# Mutating a minibinder against Helicobacter pylori uL18

A phenylalanine presents its aromatic ring on a strand of uL18, a protein of the large ribosomal subunit of Helicobacter pylori and the target here. The site spreads from this ring across neighbouring strands and onto a loop.

Target sequence, which may be one domain of the protein: MNAKALYKKKALRDRRKLRIKSKLLGDALRPRVSVFRSNRYFYAQAIDDVKQSTITHIDGRKMGFKNTQEDAKKLGALFAEELKKAGIERAVYDRNGYLYHGVVAAFAESLRENGIAL

Starting minibinder, 91 residues: MEDYFEAQHYMATSKRPPSRRAKRLNRRLFRLWRRFTRYHNRRVRRKQYNARRGRPRNGKDPRIRRLSRSLRRIERRIRRTSRRLLRLLKQ

Modelled complex:
């Protein structure tokens, strides 16, 4: 029990750390594209989880776009352009708990249509 | 959440390298954002569970109410930290 309990305690701690990282992690070559929807606007950022920094982002409010499928397609094209300027051809899509349909799906499809491998 | 995305804009586009204090605030902001997304994902999953059961009573679900309170607390911290970071970046 004592030595086994010590190993079990370490395993639980390591599992907690992995749980934070185990789903979707990005890096500089394949960043995590994370979306966020407010009531009126759509946002996305390309995240390097290793450096804990944002490589680039798009702010639908600042750019005058609304949280609609039509505007999500336009935002996806613009975001893909920013990604390509940064030398990025691949990303991990993080739908941030949202269902993959509607605005979220439209944004992802637009990225693919504009040359980003998801 | 506008302050958060504005802060990320300045971090990404500033021609001057950020100070050590700005980097520290941004790392804290990153950790707060991660916590926010974990609670957000739990709330979305709980809402999906309720919907599958034909139960559109999310407002009366104690788990959703608790998660929503935590999300408001974390969002306030994100806003506060973002404003501090913006002040440093705009100096």
């Amino acid at each position: 029990m004592n030595a086994k309990a010590l190993y079990k305690k370490k395993a639980l701690r390591d599992r907690r750390k992995l749980r934070i990282k185990s789903k979707l992690l990005g890096d500089a070559l394949r960043p995590r594209v994370s979306v966020f929807r407010s009531n009126r606007y759509f946002y996305a950022q390309a995240i390097d989880d290793v450096k804990q920094s944002t490589i680039t982002h798009i702010d639908g409010r600042k750019m005058g776009f609304k949280n609609t499928q039509e505007d999500a397609k336009k935002l996806g094209a613009l975001f893909a352009e920013e990604l390509k300027k940064a030398g990025i051809e691949r990303a991990v899509y993080d739908r941030n708990g949202y269902l993959y349909h509607g605005v979220v799906a439209a944004f992802a499809e637009s990225l693919r249509e504009n040359g980003i491998a998801l | 959440m506008e302050d958060y995305f504005e802060a990320q804009h300045y971090m990404a586009t500033s021609k001057r390298p950020p100070s050590r204090r700005a980097k520290r605030l941004n790392r804290r902001l990153f950790r707060l954002w991660r916590r926010f997304t974990r609670y957000h994902n739990r709330r979305v999953r709980r809402k999906q569970y309720n919907a599958r059961r034909g139960r559109p009573r999310n407002g009366k679900d104690p788990r959703i109410r608790r998660l929503s309170r935590s999300l408001r607390r974390i969002e306030r911290r994100i806003r506060r930290t973002s404003r501090r970071l913006l002040r440093l970046l705009k100096q």

That phenylalanine is target F36. At the start, binder M1, F5, W33 and the binder's own F36 lie against it. Binder helix 1 also meets target Y43, Q45, T54, H57 and R61, while helix 2 runs from target I47 and Q52 to the loop spanning N96 to L99.

All structures and binding outcomes here are predicted, and none is measured. Each trial mutates the working design, the best so far, and is compared with it.

## Trial 1: H40D

H40D ranks worse and is dropped. In helix 2, binder H40 rests against target N96 and Y98 and hydrogen-bonds to the N96 backbone. With aspartate, the model cannot place the binder reliably. A short, negative side chain is plausibly a poor substitute for a ring that both packs and hydrogen-bonds.

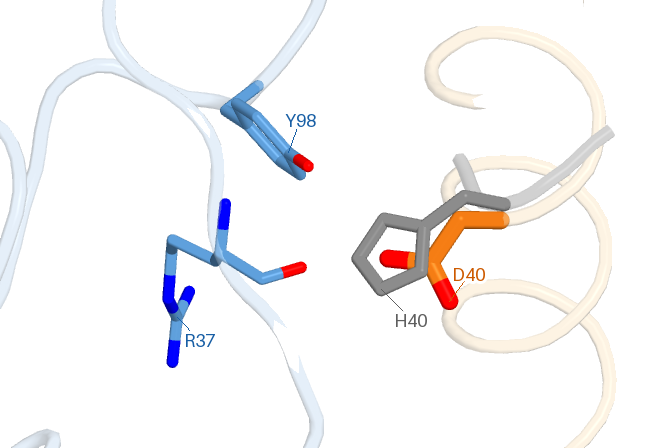
H40D near target R37 and Y98, with the old binder laid onto the new pose, the old side chain gray, the new one orange and target residues blue. Only one of the repeated predictions is pictured each time, with dashes for its possible hydrogen bonds; a bond that most other predictions lack is treated as absent in the text.

## Trial 2: H9N

Computed binding goes down slightly with H9N, so histidine stays. Either residue at this helix 1 position touches target H57, but the binder shifts: its M1 and F5 leave target F36, and its F30 leaves target I47. New contacts, including binder H40 against target F36, may partly compensate.

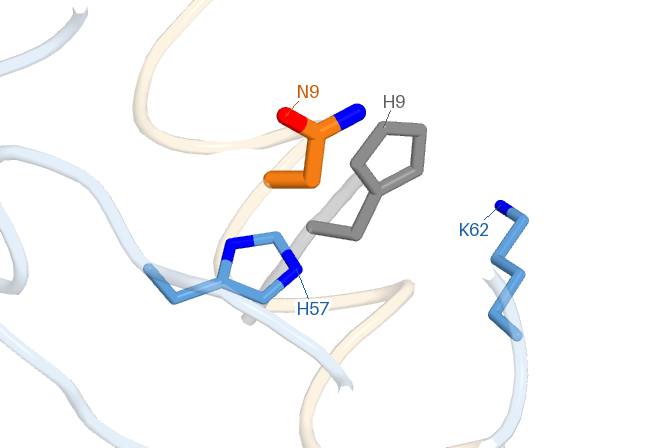
H9N beside target H57 and K62.

## Trial 3: Y4N/Q8T

Y4N/Q8T is predicted to be damaging and is not kept. On helix 1, binder Y4 hydrogen-bonds to target Q45, and binder Q8 to target T54. The mutant has no dependable docked arrangement. Both replacements are polar but shorter and may fail to reach these partners, though their effects cannot be separated.

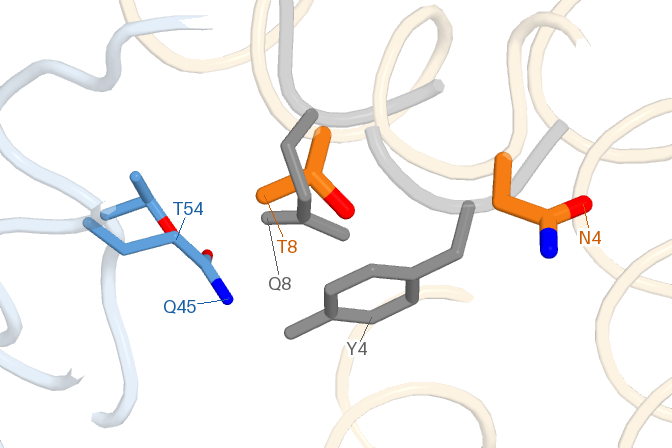
Y4N/Q8T with target Q45 and T54.

## Trial 4: W33M

W33M probably ranks worse, and the working design is unchanged. Methionine at this helix 2 position still touches target F36, as tryptophan does. However, binder F36 loses target F36 and binder F30 loses target I47, even as polar contacts form elsewhere. The broad indole ring may support the surrounding packing better than a flexible chain.

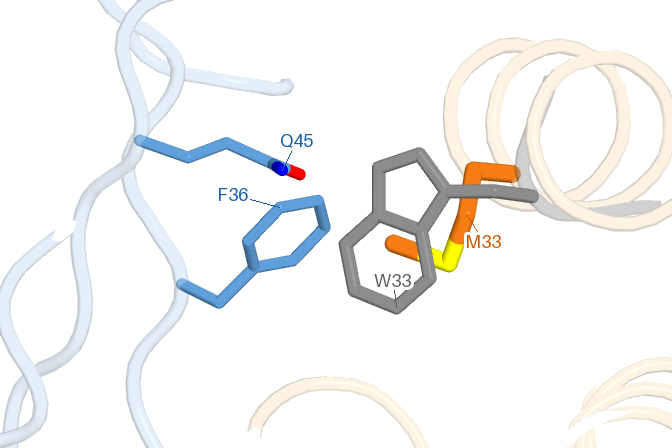
W33M next to target F36 and Q45.

## Trial 5: M1I/F30S

M1I/F30S is predicted to be tolerated, ranking about the same, and is not carried forward. At the binder's N-terminus, isoleucine takes over methionine's contact with target F36. In helix 2, serine exchanges packing against target I47 and Q52 for a hydrogen bond to the Q52 backbone. Salt bridges appear elsewhere while some contacts with the target loop vanish, so gains and losses may cancel.

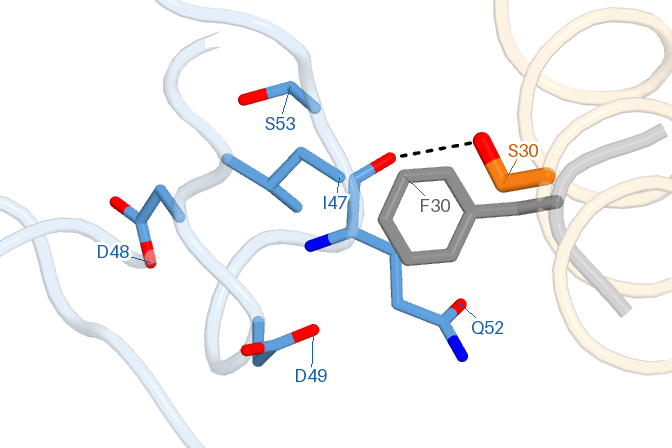
F30S among target I47, D48, D49, Q52 and S53.

## Trial 6: F5W

With F5W the design is more likely to bind, by the model, and it becomes the working design. Binder F5 in helix 1 lies against target F36 and Y43; tryptophan lies against Y43 and Q45 in a shifted pose. Binder N26 and R27 now reach target Q52. The larger ring plausibly covers the strand surface better, although the repositioning may also contribute.

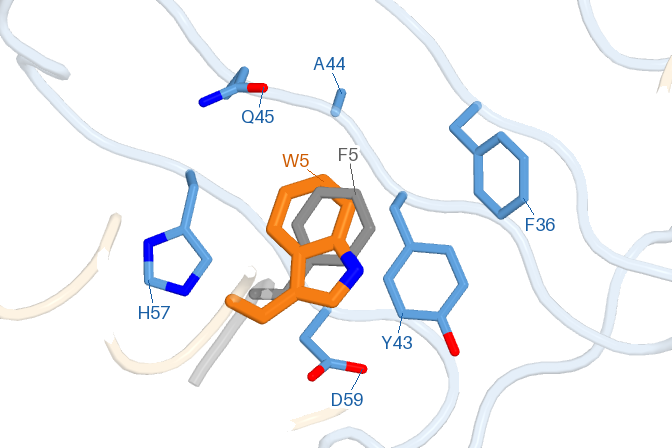
F5W with target F36, Y43, A44, Q45, H57 and D59.

## Trial 7: H9G/A12L/N41R

Computed binding goes up sharply with H9G/A12L/N41R, and all three mutations are kept. In helix 1, glycine only grazes target H57, where histidine packed, while leucine extends alanine's contact with target T54 to T56 and H57. The pose shifts, and binder W5 also reaches target H57.

In helix 2, arginine gives up asparagine's contacts with target G97 and Y98 to lie against N96 and form a salt bridge with D94, despite the nearby positive charge of target R32. Fuller packing and the charge pair are both plausible causes, but no mutation is tested alone.

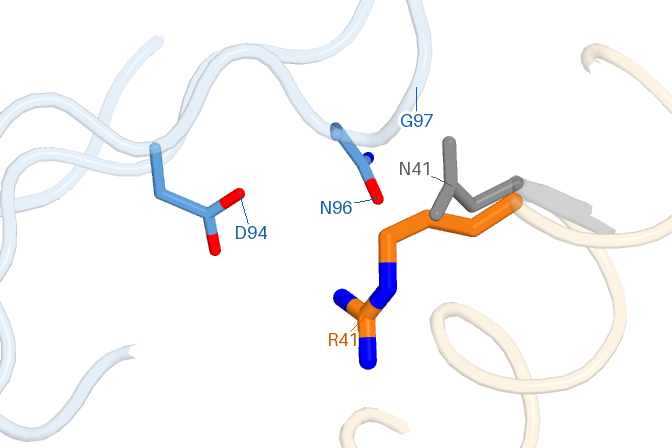
N41R near target D94, N96 and G97, with the old binder laid onto the new pose.

## Trial 8: E2D/W33T/V44S

E2D/W33T/V44S ranks far worse and is discarded. In helix 1, aspartate retains the salt bridge to target R61 and adds a hydrogen bond to target Y43. In helix 2, threonine loses tryptophan's hold on target F36, and serine trades valine's packing against target G97 and Y98 for a bond to the G97 backbone. Lost packing is a reasonable suspect, without singling out one mutation.

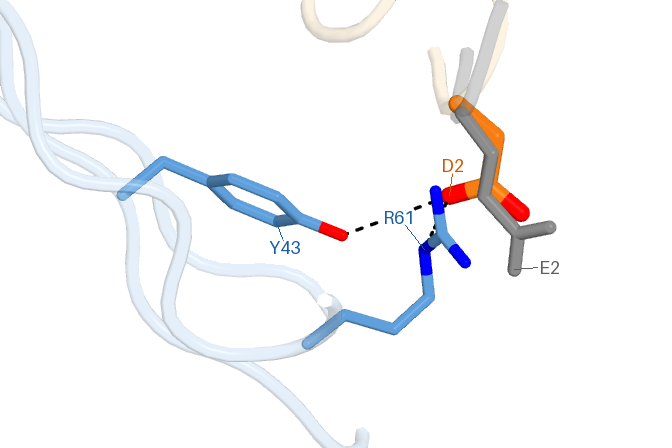
E2D beside target Y43 and R61.

## Trial 9: W5M

W5M is expected to hurt badly, so tryptophan remains. In the working design, binder W5 spans target F36, Y43, A44, Q45 and H57. Methionine reaches only Y43 and H57, and binder W33 also comes off target F36. A narrow hydrophobic chain apparently cannot replace a flat ring bridging several strands.

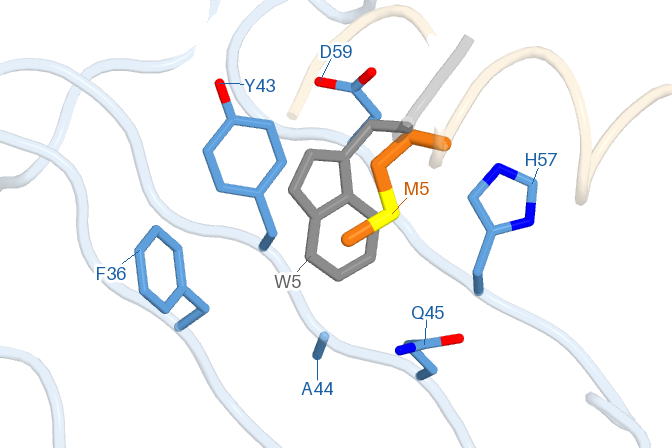
W5M with target F36, Y43, A44, Q45, H57 and D59.

## Trial 10: W5L/R41L/Q48M

W5L/R41L/Q48M makes the design far less likely to bind, by the model, and is set aside. It removes the indole from helix 1 and, from helix 2, the side chains that pair with target D94 and hydrogen-bond to the target G97 backbone. No trustworthy pose emerges, so the new contacts are unknown. Any of these losses could matter.

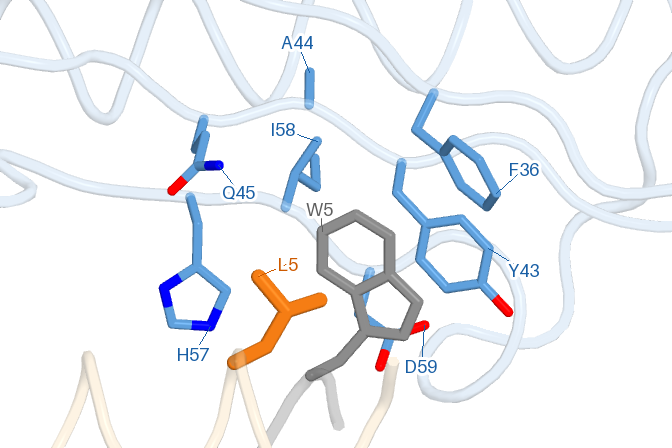
W5L with target F36, Y43, A44, Q45, H57, I58 and D59.

## Trial 11: Q48L

Computed binding probably goes down with Q48L, which is not adopted. Leucine keeps helix 2 in touch with target L99 but cannot make glutamine's hydrogen bond to the target G97 backbone. The salt bridge from binder E2 to target R61 also disappears. This tentatively suggests that the loop's backbone prefers a polar partner here.

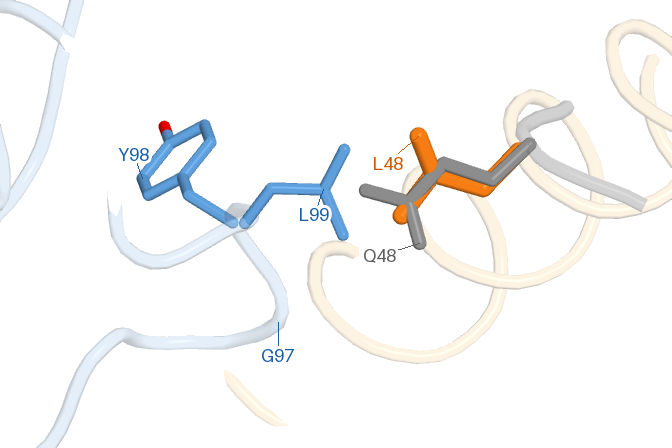
Q48L alongside target G97, Y98 and L99.

## Trial 12: H40I

H40I is predicted to be severely damaging and is dropped. Binder H40 at this stage touches target F36 and Y98 and hydrogen-bonds to Y98. Isoleucine keeps only the F36 contact, and binder V44 loses target G97. Together with H40D, this suggests that the position needs histidine's combination of ring shape and polarity.

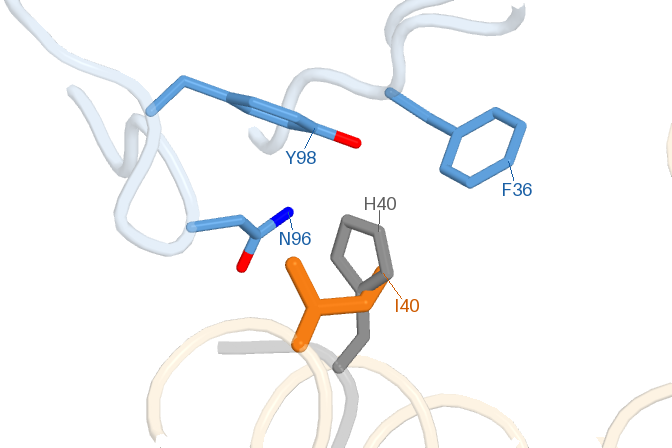
H40I near target F36, N96 and Y98.

## Trial 13: W33F

W33F ranks far worse, leaving the working design as it is. Phenylalanine loses tryptophan's contact with target F36 and merely brushes target Q45. Farther along helix 2, binder H40 leaves target F36 too. Aromatic character alone seems insufficient; reach may matter, although W33M suggests that simply touching target F36 does not fully replace the indole.

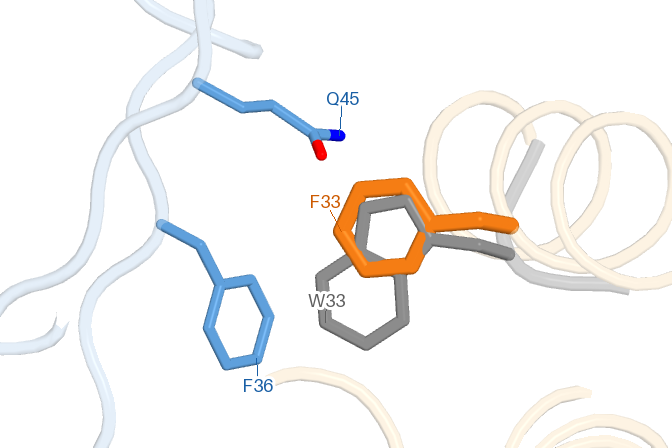
W33F next to target F36 and Q45.

## Trial 14: W5F

Computed binding goes down steeply with W5F, a return to the starting residue, and the mutation is not kept. Phenylalanine holds target Y43 and Q45 but misses F36, A44 and H57. As with W5M, binder W33 separates from target F36, suggesting that the larger ring also helps seat helix 2.

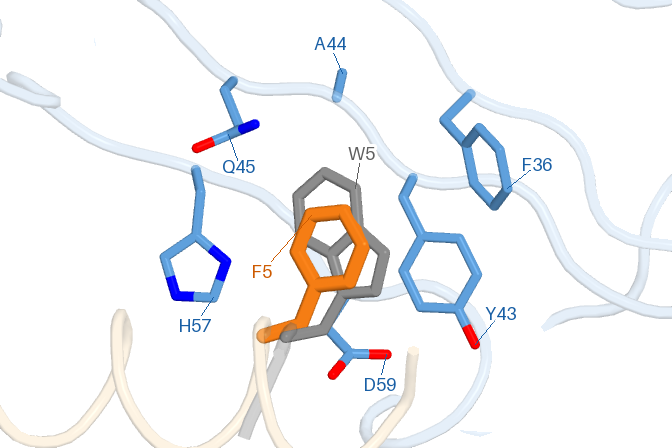
W5F with target F36, Y43, A44, Q45, H57 and D59.

## Trial 15: V44N/Q48N

V44N/Q48N is predicted to be advantageous, and both mutations join the working design. In helix 2, binder N44 preserves valine's packing against target G97 and Y98 and adds a hydrogen bond to the N96 backbone. Binder N48, like glutamine, bonds to the target G97 backbone and touches L99. Binder H40 loses its hydrogen bond to target Y98. Small amides seem to suit the loop's backbone, though the gain belongs to the pair.

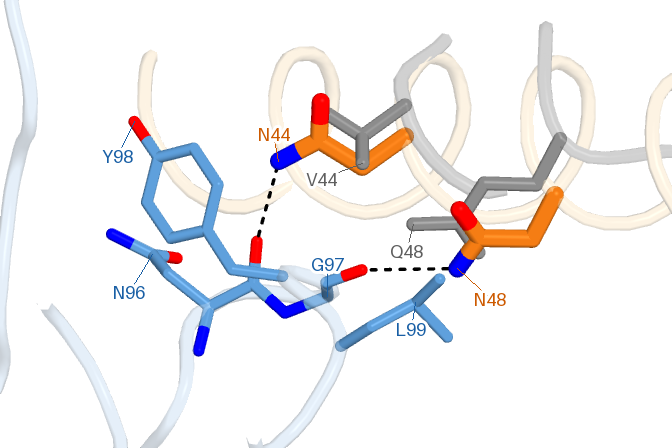
V44N/Q48N along target N96, G97, Y98 and L99.

## Trial 16: R34Q

R34Q is expected to help slightly and is carried forward. Binder R34 in helix 2 hardly reaches target Q52, whereas glutamine hydrogen-bonds to target R32. Binder H40 regains its hydrogen bond to target Y98 but stops packing against it. A neutral amide can accept a bond from the target's arginine, which may explain the small gain.

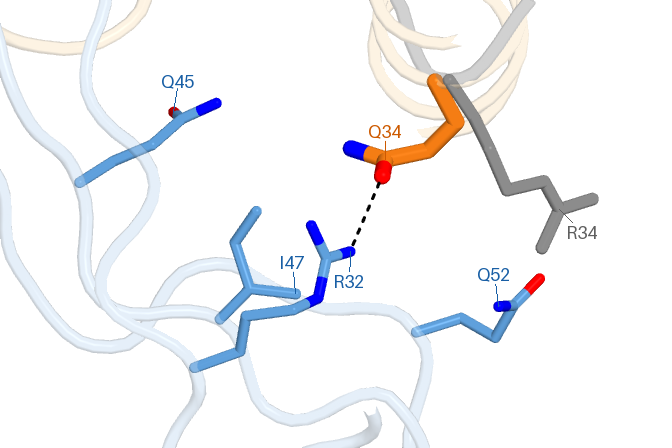
R34Q among target R32, Q45, I47 and Q52.

## Trial 17: L12K/N26Y/R63I

L12K/N26Y/R63I leaves computed binding about level and is not adopted. In helix 1, lysine keeps leucine's contacts with target T56 and H57, loses T54, and adds a bond to the H57 backbone and a salt bridge with target E82. In helix 2, tyrosine bonds to the target T54 backbone, where asparagine had no lasting partner. Position 63 in helix 3 makes no stable contact either way. Losses elsewhere, including binder W5 against target F36, may offset the additions.

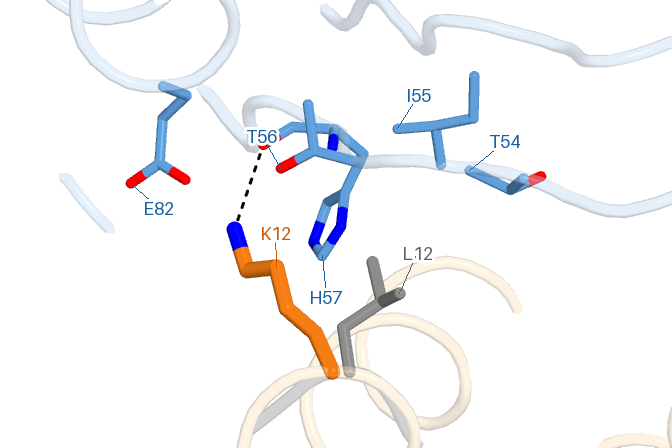
L12K with target T54, I55, T56, H57 and E82.

## The resulting design

The best design is that of trial 16. It carries F5W/H9G/A12L/R34Q/N41R/V44N/Q48N, ranks far better than the start and has a confidently predicted interface.

Final sequence: MEDYWEAQGYMLTSKRPPSRRAKRLNRRLFRLWQRFTRYHRRRNRRKNYNARRGRPRNGKDPRIRRLSRSLRRIERRIRRTSRRLLRLLKQ

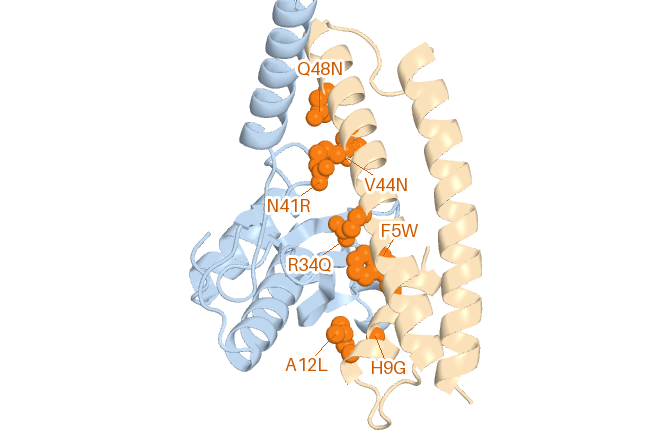
The whole final complex, with the target pale blue, the binder pale orange and side chains that differ from the start as orange spheres.

## What this target wants from a binder

The predictions favor broad rings around target F36. The clearest evidence is for tryptophan at binder position 5, spanning target F36, Y43, A44, Q45 and H57; tryptophan at 33, against target F36; and histidine at 40, between target F36 and Y98.

Around this core, they favor polar side chains on helix 2: asparagines at 44 and 48 for the target loop's backbone, arginine at 41 for target D94 and, slightly, glutamine at 34 for target R32. On helix 1, glycine at 9 and leucine at 12 fit the target strand from T54 to H57. The choices at 9, 12, 41, 44 and 48 are supported only in combination, and lysine at 12 is tolerated alongside other mutations.

The predictions argue against smaller side chains at binder positions 5 and 33, even phenylalanine, and against aspartate or isoleucine at 40. They also disfavor shortening binder Y4 and Q8 together and, probably, removing the amide at 48. Added hydrogen bonds appear most useful where the existing packing is preserved.